# Tuning a minibinder against a putative carbohydrate-binding module

The target was a glycosyl hydrolase family 98 putative carbohydrate-binding module domain-containing protein from Anaerocolumna, possibly just one domain of it: MERTQLLFRTAPGSQALSGGTTTTLTSDFPNGIAVFHYPIIRILFGNRTSSGSSVTFNLIMLQGPELIGRLDSVTLSPGESFTRTYEVPGLALIIDASNNGTSDSYVDAFLYGFGPNKDWNC

The starting binder had 78 residues: SNMTEKEIEELAYEPEVVKKLISYFKDKGYDLSNFDDFFDAADVIMKEGTPDQLNVFMAILDLVENDKELFIKLLKEQ

Modelled complex:
Amino acid sequence: MERTQLLFRTAPGSQALSGGTTTTLTSDFPNGIAVFHYPIIRILFGNRTSSGSSVTFNLIMLQGPELIGRLDSVTLSPGESFTRTYEVPGLALIIDASNNGTSDSYVDAFLYGFGPNKDWNC
Amino acid sequence: SNMTEKEIEELAYEPEVVKKLISYFKDKGYDLSNFDDFFDAADVIMKEGTPDQLNVFMAILDLVENDKELFIKLLKEQ
Repeated sequence: MERTQLLFRTAPGSQALSGGTTTTLTSDFPNGIAVFHYPIIRILFGNRTSSGSSVTFNLIMLQGPELIGRLDSVTLSPGESFTRTYEVPGLALIIDASNNGTSDSYVDAFLYGFGPNKDWNC
Repeated sequence: SNMTEKEIEELAYEPEVVKKLISYFKDKGYDLSNFDDFFDAADVIMKEGTPDQLNVFMAILDLVENDKELFIKLLKEQ
């Protein structure tokens, strides 16, 4: 049986992003969200209908403290959502969000992992 | 502990199983066709959803990613 686990979510009820700012949504995890046990991950991003500006989400791979690449970059207008599944070889992920306008926006981000490995011994 | 891929995958994608989760949320006051309700329901699943409900929610996300027309059809049938 495959296990799905919630690895990260923004604060319940959405997270406010001031106009023109870039926020690291995963900032409570300075080394990123550990994903090396999960061969597959899925994200769910949303920009709430009450938002005033589009938001660009970046899904970034870390190895230790080093930023090693960007897995995806998604721009969502108010009322838009995005979900996608990734095969991830990296150790950790961070998510940042840039508010592209001058009005506040309100966002949600969820990160799910699929696994871990079915075998415990080896 | 090894399961066939058949056992793991088939139940969560059955249209009647997906519709059951849609109805479950509708009964709790969440309309999954409404944008804000969809994200509120994702939070409910994490807080109190059963493992089966989480798997079905993941199938819904797969439909949204890969077959949104089918998901919209299933929403209308509830």

The binder laid helices 3 and 4 across the target's strands and adjoining loops. This site combined a hydrophobic patch (target L44, F110, Y112 and F114) with positive charges (target R9, R42 and R48) and a polar stretch (target S81 to T85). All structures were computer models, and every effect on binding was predicted from them rather than measured.

## The polar edge

The first candidate, F35N, replaced a helix 3 phenylalanine that lay against target G46 to T49 and G79 to S81. In the modelled complex, this was an affinity-enhancing change, and it became the current lead. The asparagine hydrogen-bonded to target S81 and the G79 backbone, although binder D62 lost its salt bridge to target R42. A small amide probably suited this polar surface better than an aromatic ring.

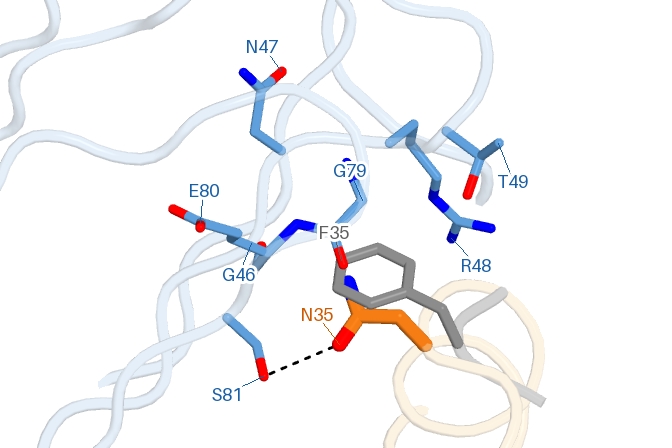
F35N is shown with the old side chain gray, the new one orange, and target G46 to T49 and G79 to S81 blue. Here and below, any dashes link polar atoms that lie close in one sampled model; the discussion ignores those that don't recur across predictions.

E65K reversed the charge of a helix 4 glutamate that touched target R84 and hydrogen-bonded to the side chain and backbone of T85. The substitution sharply reduced predicted affinity. The binder shifted, the lysine bonded to the target S81 backbone instead, and binder L54 and M58 left target T4. Losing the T85 bonds and bringing positive charge toward R84 probably both hurt.

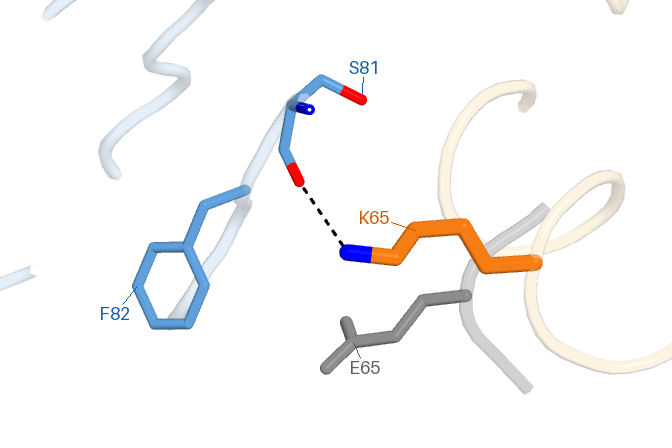
E65K is shown near target S81 and F82, with the old binder overlaid on the new pose.

## Around the target's arginines

L61Q put an amide in place of a helix 4 leucine nestled against target R42, L44 and Y112. With this mutation, the binder was expected to underperform the current lead. The glutamine hydrogen-bonded to R42 but gave up L44 and Y112, suggesting that a polar bond could not repay the lost hydrophobic packing.

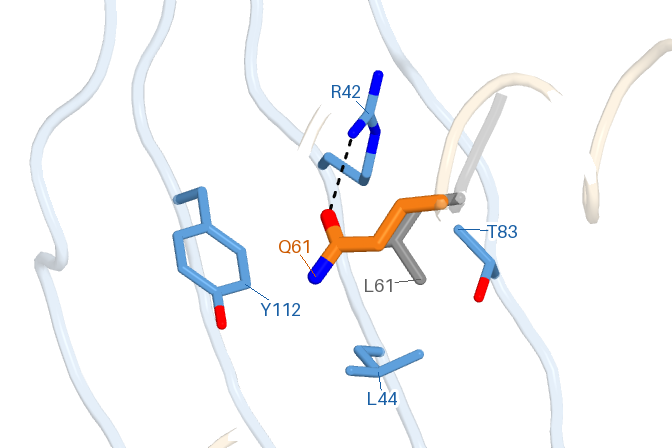
L61Q is shown with target R42, L44, T83 and Y112.

D62Y changed the neighbouring aspartate, which by then only grazed target R42. The model expected binding to rise, and the mutation joined F35N in the current lead. The tyrosine also made little contact, but binder N2 now met target R3, while binder E5 touched target I40 and formed a salt bridge with R42. The benefit may have been indirect, since the tyrosine's own contacts did not explain it.

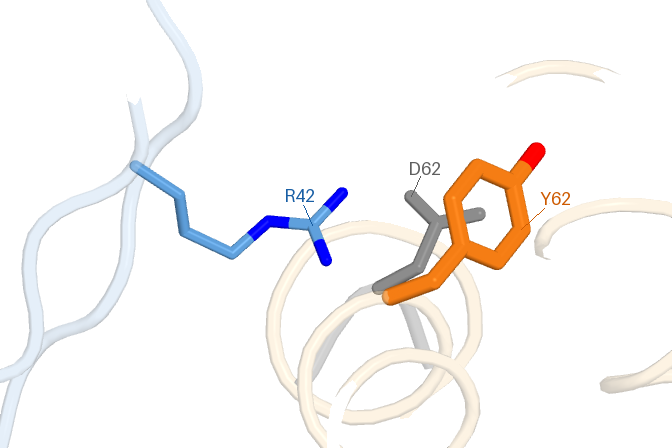
D62Y is shown beside target R42.

L61I exchanged the leucine on target R42, L44 and Y112 for its isomer. Computed against the current lead, the outcome was negative for binding. The isoleucine touched target R42 and T83 but, like glutamine, missed L44 and Y112. Leucine's shape apparently mattered as well as its hydrophobicity.

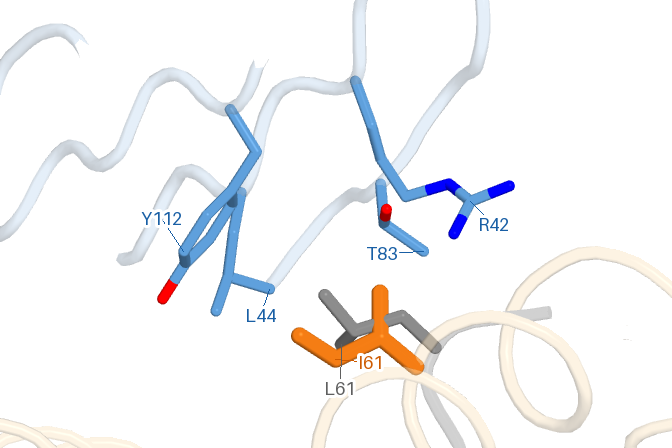
L61I is shown among target R42, L44, T83 and Y112.

E5D+D36A shortened two acidic side chains. Binder E5, in helix 1, had touched target I40 and F114 and paired with R42, while binder D36, in helix 3, had hydrogen-bonded to target R48 and T49. The variant was predicted to be a strongly affinity-reducing change. D5 kept only I40, A36 merely rested on R48, and binder N35 lost its bond to target S81. The missing polar interactions were a likely cause, though neither mutation was tested alone.

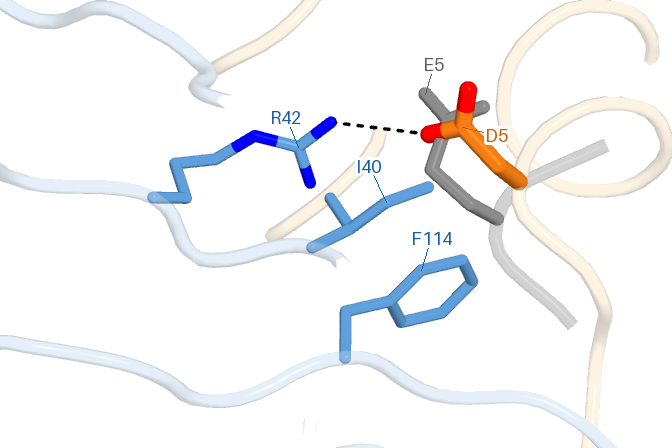
E5D is shown with target I40, R42 and F114.

M46E+V64I altered a helix 3 methionine lying on target L6 and R9, and a helix 4 valine on target T83. Together, the substitutions enhanced predicted affinity, and both entered the current lead. E46 kept L6 and formed a salt bridge with R9, while I64 stayed on T83. Either the charge pairing or the bulkier isoleucine could have helped.

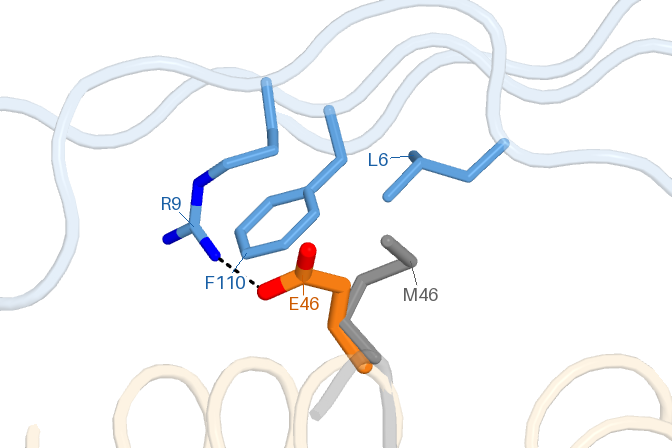
M46E is shown with target L6, R9 and F110.

## The flanks of the site

L54Q made a polar residue of the helix 4 leucine that touched target T4. A binder carrying it was expected to track the current lead closely, and it was not kept. The glutamine found no lasting partner, binder E46 lost its salt bridge, and binder D43 reached target P12. The leucine's contact seemed to contribute little.

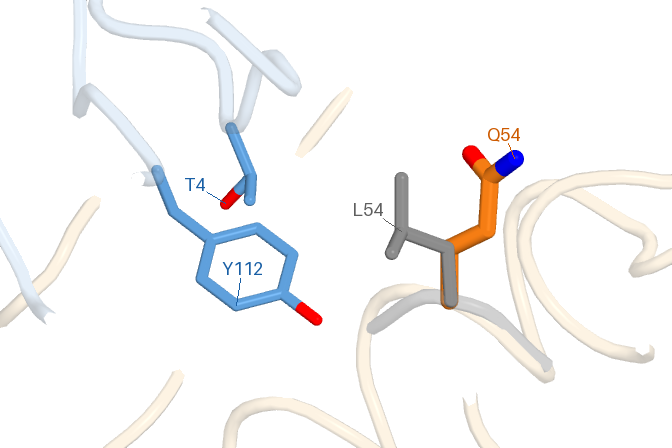
L54Q is shown near target T4 and Y112.

N35E+E65K changed the asparagine bonded to target G79 and S81, along with the glutamate bonded to target T85. The model expected binding to fall steeply. E35 kept the S81 bond but lost the one to G79, and K65 lost the T85 bonds and sat near the like charge of target R84. Given its earlier result alone, E65K could plausibly account for the drop, leaving the effect of N35E unknown.

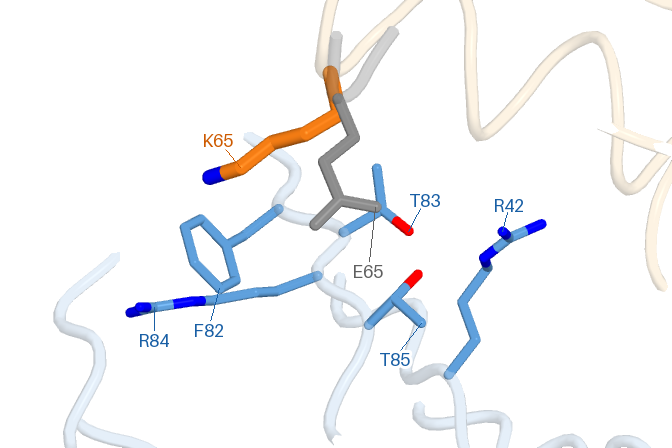
E65K is shown with target R42 and F82 to T85.

D43E lengthened the helix 3 aspartate that formed a salt bridge with target R9. The computed outcome against the current lead was flat, so aspartate stayed. The glutamate traded R9 for contact with target P12 and a hydrogen bond to the G13 backbone, apparently an even exchange.

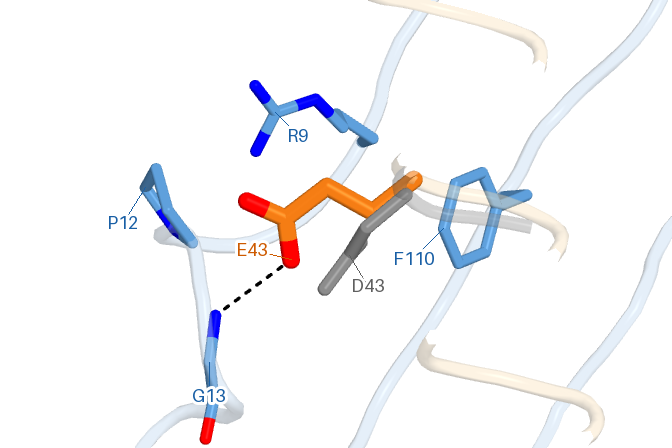
D43E is shown with target R9, P12, G13 and F110.

L70E placed a charge in helix 5, where the leucine had no consistent contact with the target. This was an affinity-neutral change in the model and was set aside. The glutamate found no partner either, presumably because it lay outside the interface.

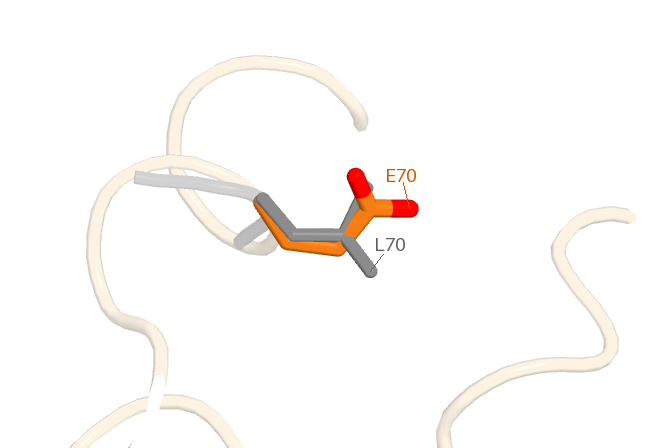
L70E is shown with no target residue close enough to draw.

I8T+D43E combined a change to the helix 1 isoleucine on target F114 with lengthening of the aspartate paired with target R9. The substitutions were neutral for predicted affinity and were not retained. T8 only brushed target R42 and F114, while E43 reached P12 and G13 and this time kept R9. Binder E5 lost its packing, and binder M58 its backbone bond to target R42. These gains and losses may have been small or may have cancelled.

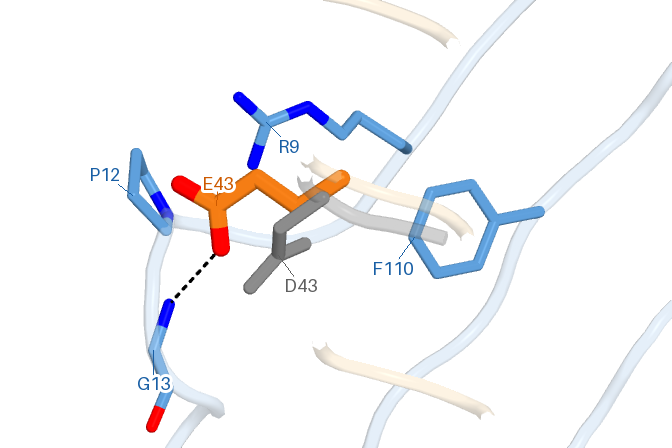
D43E, from the paired mutation, is shown with target R9, P12, G13 and F110.

N2D+E46R changed a loop asparagine that skimmed target M1 and R3, and the glutamate that touched target L6 and paired with R9. With both included, the binder was expected to match the current lead, which stayed in place. D2 rested on R3, and R46 lay against L6 and R9 despite the like charges. Unless N2D masked a penalty, the salt bridge at binder position 46 was probably dispensable.

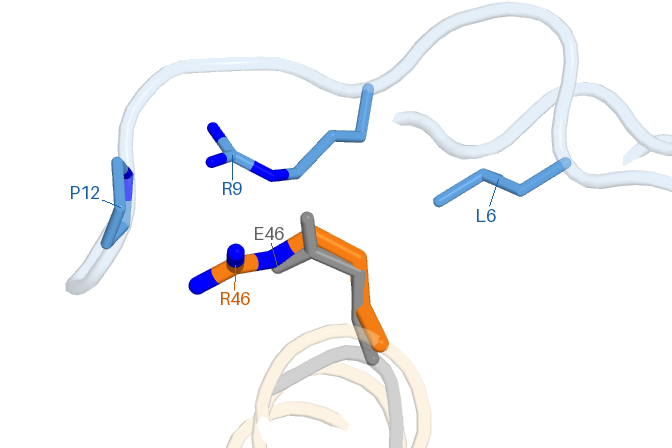
E46R is shown with target L6, R9 and P12.

## The hydrophobic patch and its neighbours

F39D+D43L replaced a helix 3 phenylalanine spanning target L44, F45, G46, S81, D108 and F110, plus the aspartate paired with target R9. Predicted binding fell far below that of the current lead. The model could not place the binder reliably, so no new contacts could be read. Swapping a broad ring for a charge near target D108 was a likely cause, but removing the partner of R9 may also have mattered.

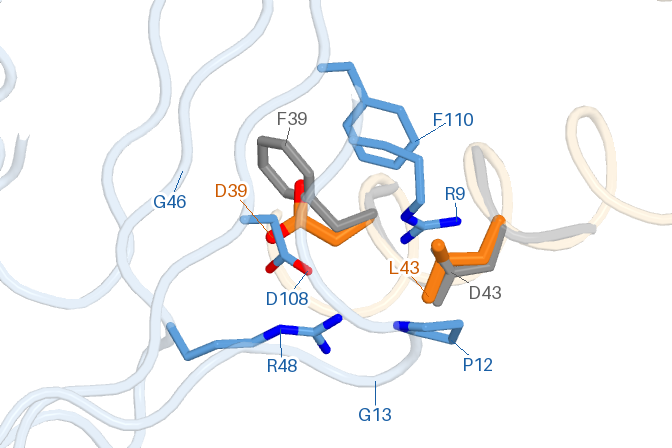
F39D+D43L is overlaid on the earlier design's pose, near target R9, G46, R48, D108 and F110.

S33T+M58D changed a loop serine with no regular target partner, and a helix 4 methionine lying on target T4 and Y112. Against the current lead, the computed outcome was strongly negative. T33 remained unengaged, while D58 hydrogen-bonded to T4 and kept its backbone bond to target R42 but lost Y112. The salt bridges from binder E5 and E46 also disappeared. A charge on the hydrophobic patch seemed the likelier cause, though M58D was not isolated.

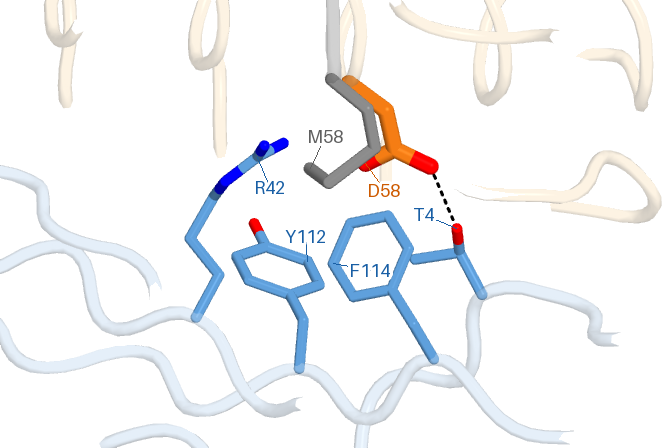
M58D is shown with target T4, R42, Y112 and F114.

I8V trimmed the helix 1 isoleucine that touched target F114. The variant was modelled as an affinity-neutral change and was not adopted. Valine still reached F114, so the extra carbon appeared unnecessary.

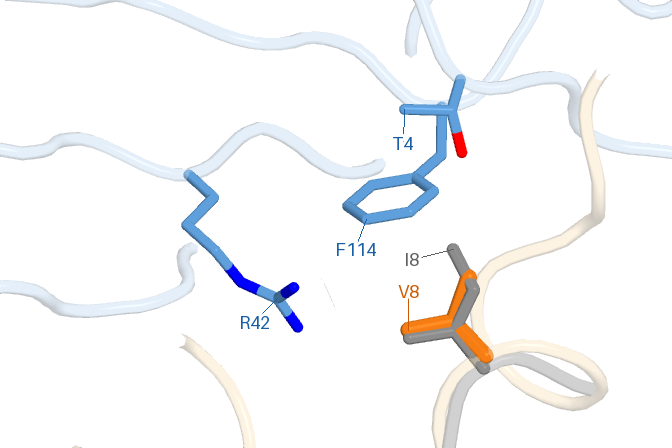
I8V is shown with target T4, R42 and F114.

D36S+E46D shortened the aspartate bonded to target R48 and T49, and the glutamate on target L6 and R9. The substitutions left predicted affinity about the same, and the current lead stood. D46 preserved both contacts, S36 only rested on R48, and binder N35 lost its bond to target S81. Similar losses around position 36 had accompanied E5D+D36A, hinting that E5D drove that earlier drop.

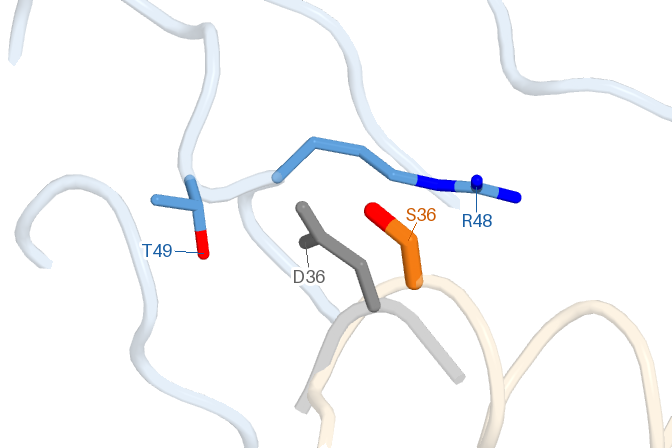
D36S is shown with target R48 and T49.

## The whole interface

The best design carried F35N+M46E+D62Y+V64I. It was predicted to bind far better than the starting binder, and its interface was modelled with confidence.

Its sequence was: SNMTEKEIEELAYEPEVVKKLISYFKDKGYDLSNNDDFFDAADVIEKEGTPDQLNVFMAILYLIENDKELFIKLLKEQ

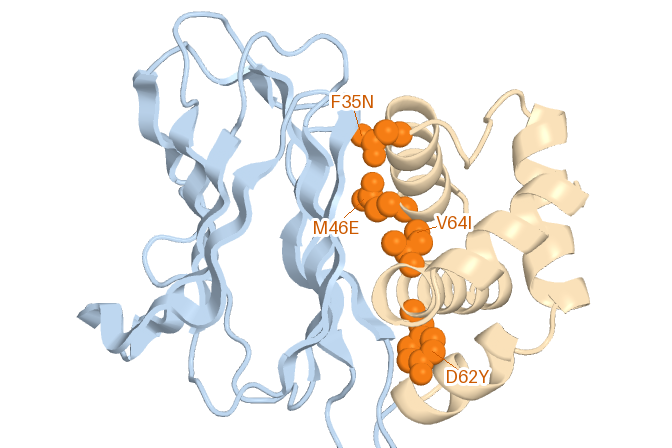
The final complex is shown with the target pale blue, the binder pale orange, and the side chains changed from the start as orange spheres.

The predictions favored a hydrophobic centre, with binder F39, M58 and L61 covering target L44, F110 and Y112. The evidence was clearest for leucine at 61, since positions 39 and 58 were changed only in pairs. Around that centre, they favored asparagine at binder position 35 for target G79 and S81, glutamate at 65 for target T85, and probably glutamate at 5 for target R42. Tyrosine at 62 helped for unclear reasons, and E46 with I64 helped as a pair. Binder positions 8, 43, 46, 54 and 70 each tolerated some change.

The changes to avoid, by these predictions, were lysine at binder position 65 near target R84, side chains at 61 that let go of target L44 and Y112, and, more tentatively, a shorter acid at 5 or a charge at 39 or 58.